Side-chain changes in a minibinder against the putative hydrolase DJ90_1065

An arginine set beside a cluster of leucines marked the site on the target, the bacterial putative metal-dependent hydrolase DJ90_1065.

The target sequence was: MDYRYPIGKFEFTGKISTAQREQWIREIETLPARMRQAVEGLSEDQLNLPYREGGWTLRQVVHHVADSHINAYTRFKLALTEDNPTIRPYFEDRWAELPDSMADIGVSLALLEALHQRWVILLKALSEADYERTFQHPESGTTTSLAYNLGTYAWHGNHHLAHITSLRTRLVL

The starting minibinder, of 64 residues, was: RMSEEEKLKILEEMLKELERLFREKKYNEFVRLAERYLEIAPEVSEEAYNKYKQRISEIFRKNR

Modelled complex:
């Protein structure tokens, strides 16, 4: 069993339909509530357990989702307001070691709720042409459409949710 | 070849070690040992599985 990728890696080929985008928007819309449910009842010490040996703690996972989705939300706005902008990557491993990643998860759960409310308002208002807009990742050289990035972050939320729920199942938490 | 009684003794020692690892905040080792316990316990008895749940609940209560 691959504890790093409990739901596999994001992969999508072919045309990204309106129906597919609507499904991904719903996944993004519901993620904050699903994340809150996934950590419900965990003690502070349980949150300090790693989701796998050598992995982030459950606490770090929650804060990481907030950090990651702030960056993803920003990239949407950059691609909507600029022509194929080069986005700024960040060192997620280093961010996960900063002092605020050791804080009470309540702050990041609240942040995700507010961020995703604004994000979903934006996502539902975009035209098909808007979803064809792109950004460029400097390290990979990859040009990514907003439609594809939507799917990536629907998966990303589910991926980290599964890190939490998988550990709870495996350890009977 | 180990008897059920010997296996239960080993499982009890593993529970004591889990308590120590958690108390000492050795969380990576705790997760690894907990997974190993849960792989073994169903083959020995349902009681061994239930002891894990009871002991883990006590650990987390003491460390609130």

That arginine, target R170, adjoined the nonpolar L171, V172 and L173, while a second target segment ran from D45 through L49 to G54. The binder met this surface with three helices. All structures and binding outcomes were computed, and none was measured experimentally. Each variant was made from, and compared with, the best design so far, called the incumbent. Changed positions always refer to the binder.

The first variant changed Y to V at position 27, E to R at 35 and L to I at 38. Binder Y27 had hydrogen-bonded to target D45 and touched N48 and L49, E35 had paired with target R170, and L38 had rested on target L171. Predicted affinity fell sharply, and no reliable pose emerged. Removing the ring and placing like charges together may both have contributed.

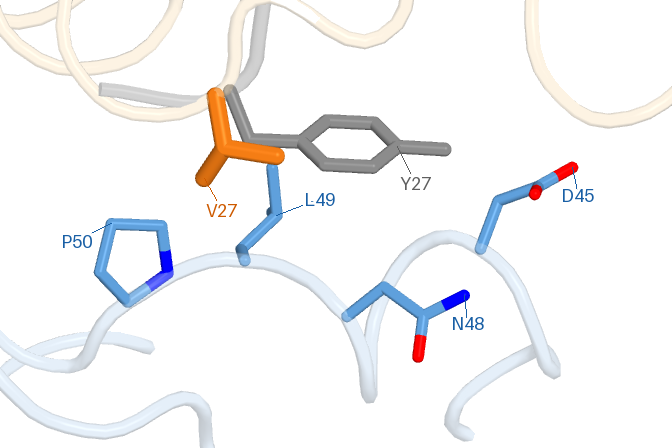
Y to V at position 27, overlaid on the earlier pose, with the old side chain gray, the new one orange and target D45, N48, L49 and P50 blue. Only one of the repeated predictions is pictured each time, with dashes for its possible hydrogen bonds; the discussion ignores those that don't recur across predictions.

Next came F to Y at position 22, Y to L at 27 and I to G at 56. Binder F22 and Y27 had both met target D45 and L49, while I56 grazed target L173. With these swaps, the binder was predicted to end up weaker. Y22 preserved the packing, but L27 lacked the hydrogen bond and G56 had no lasting contact. Glycine may also have loosened the third helix.

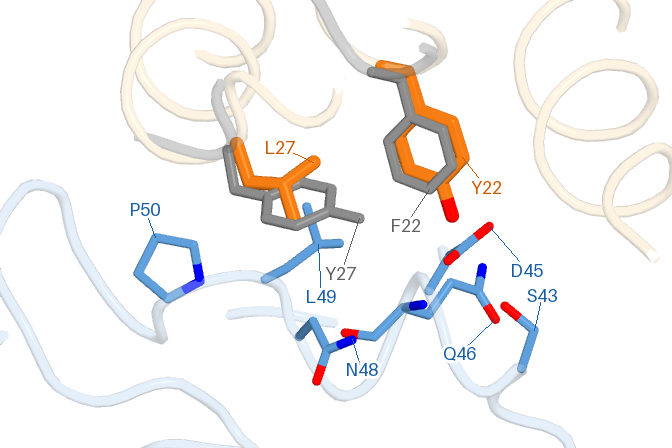
Y to L at position 27 and F to Y at 22, near target D45, N48 and L49.

The third variant changed K to E at position 25, which had brushed target D45, and L to V at 38, which had met target L171. Against the incumbent, it ranked about equally for predicted binding and was not retained. E25 made no stable contact, and V38 moved to target V172. Binder Y27 lost its hydrogen bond, perhaps offset by new packing of F60 against target D45 and L49.

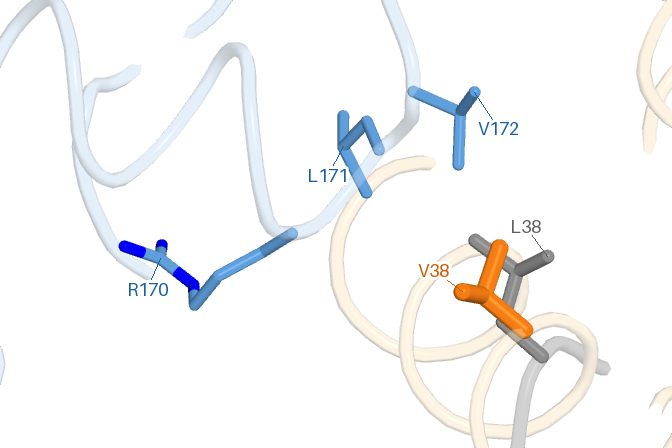
L to V at position 38, beside target R170, L171 and V172.

The fourth combined E to V at position 35, K to M at 53 and F to Y at 60. Their target partners had been, respectively, R170, V172, and Q46 with L173. In the model, it engaged the target about as strongly as the incumbent, which stayed. All three positions kept their partners, although V35 merely lay against target R170, suggesting that the salt bridge was dispensable in this combination.

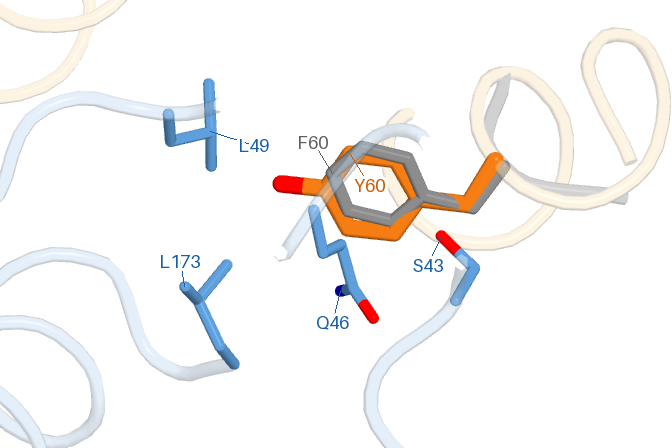
F to Y at position 60, with target Q46, L49 and L173.

The fifth changed E to N at position 35, Y to H at 52 and K to V at 53. Binder E35 had paired with target R170, Y52 had lain across target L171 and V172 while bonding to the former's backbone, and K53 had touched that valine. Computed affinity moved downward. N35 turned to target Y3, H52 disengaged and V53 kept its contact. The smaller, more polar histidine probably covered the nonpolar patch less well.

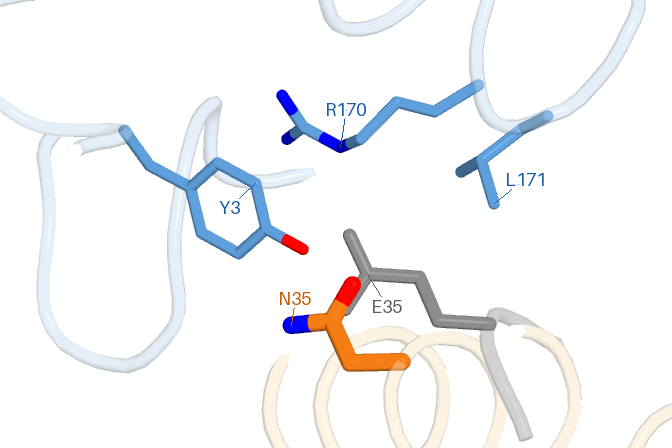
E to N at position 35, with target Y3, R170 and L171.

The sixth changed Y to K at position 27, V to R at 31 and R to N at 64. Binder Y27 had bonded to target D45, which R64 grazed, and V31 had nestled among target L49, P50 and L171. The result was a large predicted loss of affinity, without a dependable pose. A long, charged residue plausibly fitted poorly in the valine's nonpolar surroundings.

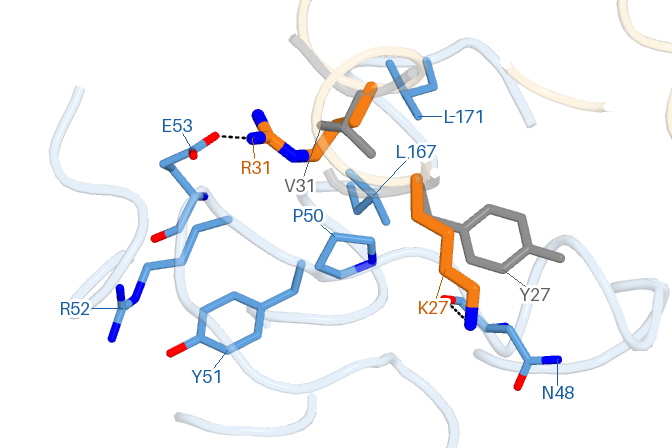
V to R at position 31 and Y to K at 27, near target N48, P50, R52 and L171.

The seventh changed Y to L at position 49, which had touched target V172, and F to N at 60, which had touched target Q46 and L173. These swaps produced a stronger predicted binder, and it became the incumbent. Binder L49 made no persistent contact, but N60 hydrogen-bonded to the backbone of target L171 and V172. Binder F30 reached target L171, and V31 shifted toward target R52 and L167. Either the amide's bonds or this repacking could have helped.

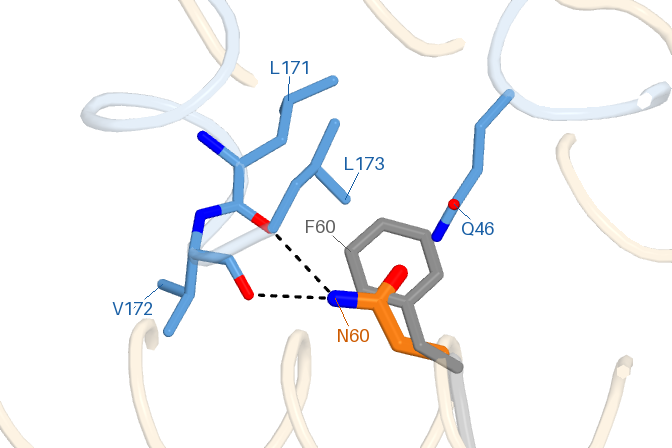
F to N at position 60, with the old binder overlaid on the new pose, beside target L171, V172 and L173.

On this background came Y to V at position 27, E to D at 35 and L to E at 38. Binder Y27 had held target D45, N48 and L49; E35 had met target Y3, R170 and the E53 backbone; and L38 had leaned on that arginine. The variant ranked far below the incumbent for predicted binding and could not be placed with confidence. Both variants carrying V27 fared this way, implicating the lost ring without isolating it.

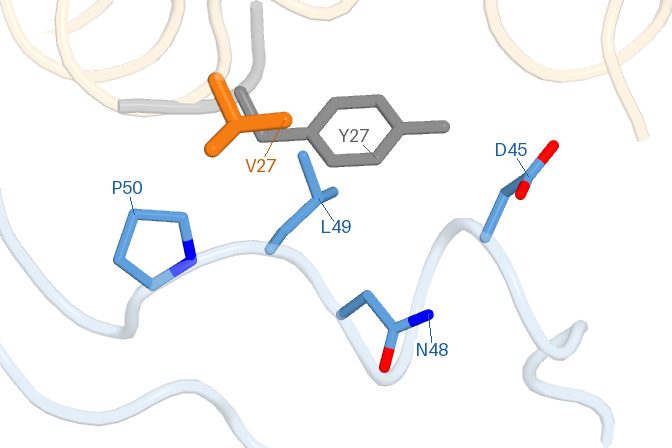
Y to V at position 27, with target D45, N48, L49 and P50.

The ninth changed F to L at position 22, E to D at 35 and Y to R at 52. Binder F22 had touched target L49, while E35 paired with target R170 and Y52 bonded to its backbone. The variant was predicted to engage far less strongly than the incumbent. D35 kept the salt bridge but lost the bond to target E53, and L22 and the new arginine disengaged. Charge pairing alone was apparently insufficient.

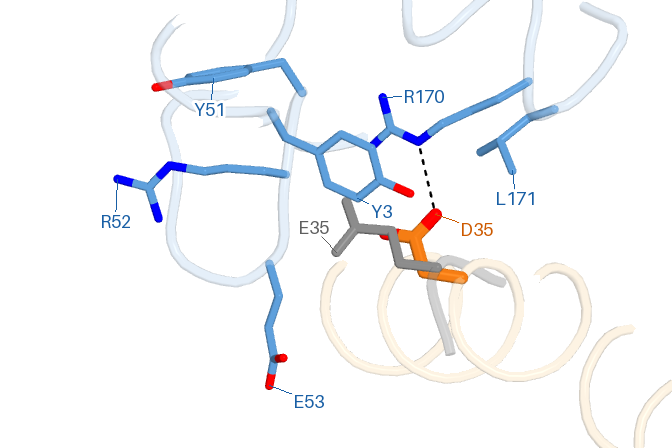
E to D at position 35, among target Y3, E53 and R170.

The tenth changed F to I at position 22 and Y to S at 52, previously against target L49 and the R170 backbone, respectively. Modelled affinity dropped steeply. I22 touched target D45 instead, and S52 made no lasting contact. Serine was probably too short to replace the ring.

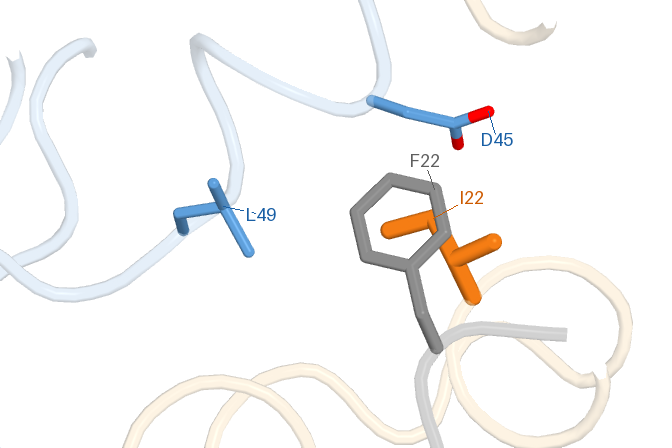
F to I at position 22, beside target D45 and L49.

The eleventh changed R to Y at position 32, which had lain against target E53, and R to T at 64, which had skimmed target G41 and S43. A large loss of affinity was predicted. Y32 still met target E53 and T64 still grazed target S43, so the contacts did not explain the result.

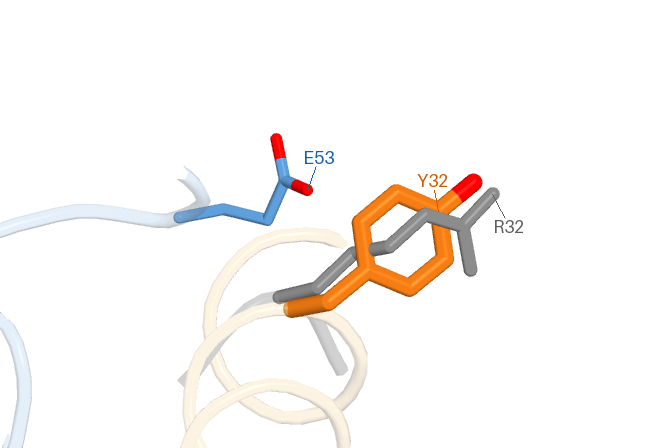
R to Y at position 32, beside target E53.

The twelfth changed L to E at position 38, which had leaned on target R170, and R to E at 64, at the fringe near target S43. The binder ended up weaker in the prediction. E38 gained a salt bridge to target R170 and a hydrogen bond to Y3, while E64 lost contact. The new bonds may not have repaid the cost of stripping water from a carboxylate.

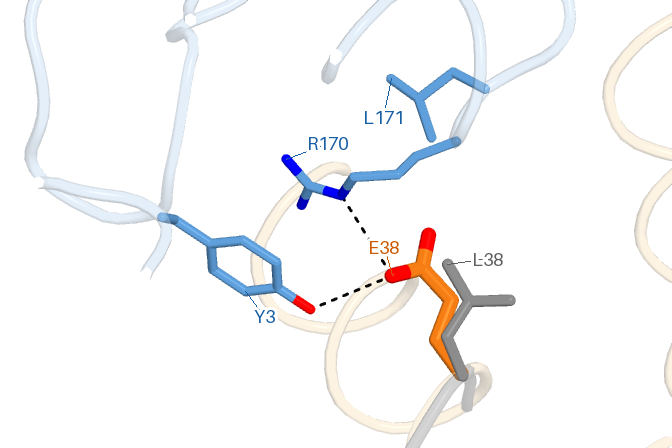
L to E at position 38, with target Y3, R170 and L171.

The thirteenth changed N to F at position 28, which had bonded to the target G54 backbone, and R to K at 32, which had touched target E53. It ranked below the incumbent for computed binding. F28 lay against target P50 and E53, and K32 disengaged. The ring's packing seemingly could not replace the amide's hydrogen bond and the arginine's reach.

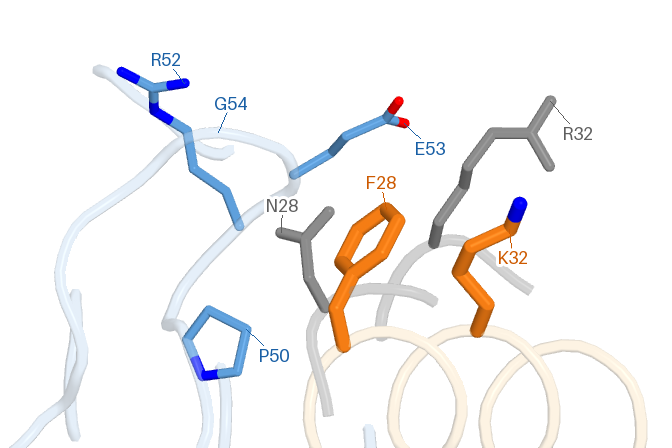
N to F at position 28 and R to K at 32, near target P50, E53 and G54.

The fourteenth changed V to A at position 31, which had contacted target P50, R52 and L167, and E to K at 35, the partner of target R170. Its modelled binding was far weaker than the incumbent's. The pose shifted, both new residues made only glancing contact, and binder N28 lost its hydrogen bond. Reduced packing and charge repulsion were both plausible causes.

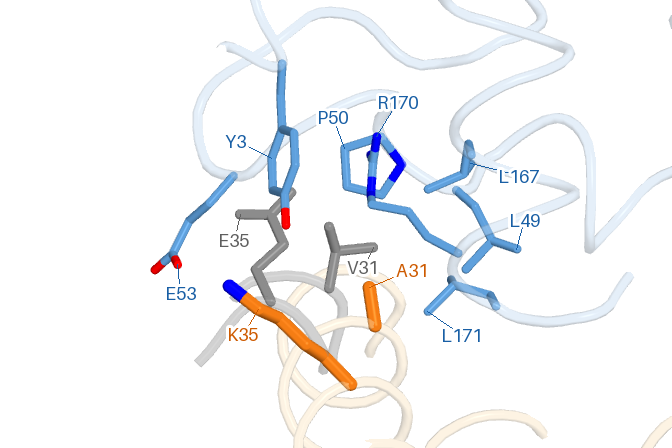
V to A at position 31 and E to K at 35, among target P50, L167, R170 and L171.

The fifteenth changed Y to S at position 27, L to Q at 38 and S to N at 57. Binder Y27 had covered target D45, N48 and L49, L38 had met target R170, and S57 had brushed target V172. Expected affinity moved downward. S27 retained only target L49, Q38 moved to target V172, and N57 had no stable partner. The missing tyrosine again seemed a likely contributor.

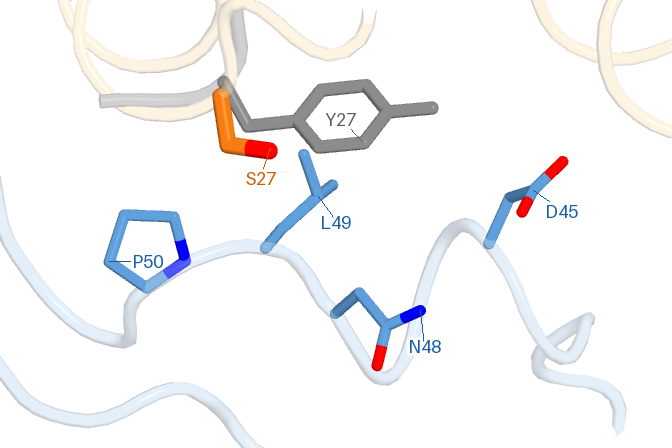
Y to S at position 27, with target D45, N48 and L49.

The sixteenth changed R to S at position 1, N to F at 60 and N to A at 63. Binder R1 had lacked a regular partner, N60 had bonded to the backbone of target L171 and V172, and N63 had grazed target D45. Predicted affinity rose, and this variant became the incumbent. F60 spread across target Q46, L49, L171 and L173, while S1 and A63 stayed peripheral. Nonpolar burial and alanine's preference for helices may have helped. Since both directions of exchange at position 60 accompanied gains, each alongside other changes, neither residue was shown to be superior.

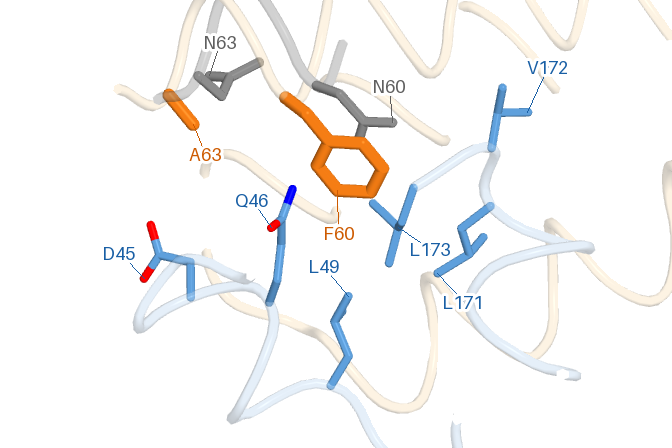
N to F at position 60 and N to A at 63, near target D45, Q46, L49, L171 and L173.

The seventeenth changed F to L at position 22, P to R at 42 and Y to F at 52. Binder F22 had touched target L49, P42 had no persistent contact, and Y52 had rested on target R170 and bonded to its backbone. These swaps gave a stronger predicted binder and were retained. L22 met target D45, R42 stayed off the interface, and F52 settled on target L171 and V172. Binder R32 also regained a salt bridge with target E53. Phenylalanine probably suited the nonpolar patch, though its contribution was not isolated.

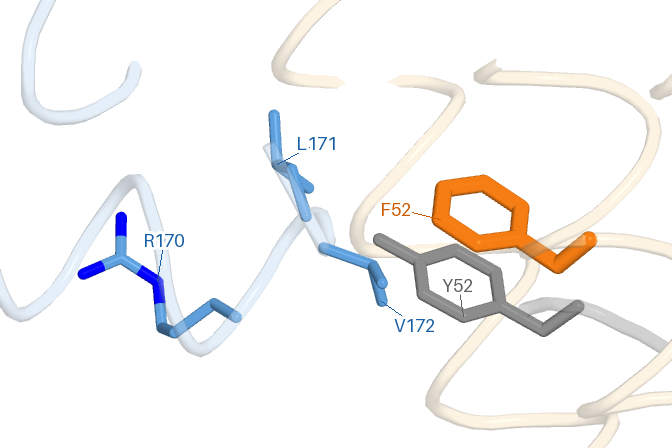
Y to F at position 52, beside target R170, L171 and V172.

This variant was the best overall, with a confidently modelled interface and predicted binding far above that of the starting design. Its sequence was: SMSEEEKLKILEEMLKELERLLREKKYNEFVRLAERYLEIAREVSEEALNKFKQRISEIFRKAR

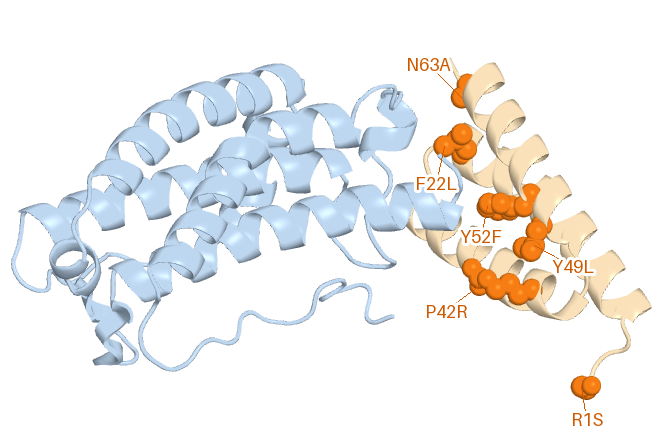
The final complex, with the target pale blue, the binder pale orange and side chains differing from the start as orange spheres.

The final binder differed from the start by S1, L22, R42, L49, F52 and A63. Because changes always came in groups, preferences at single positions remained inferences. On the binder's second helix, the predictions favored tyrosine at 27 against target D45, N48 and L49, an amide at 28 for the target G54 backbone, a compact nonpolar valine at 31 beside target P50, and arginine at 32 for target E53. Glutamate at 35 suited target R170 and Y3, although valine was tolerated once, and position 38 fared best when nonpolar.

On the third helix, the predictions favored phenylalanine or tyrosine at 52, near target L171 and V172, and at 60 either a ring covering the target's leucines or an amide bonding to its backbone. They argued against removing the tyrosine at 27, shrinking or charging position 31, placing a positive charge at 35, and putting polar side chains at 38 or histidine, arginine or serine at 52.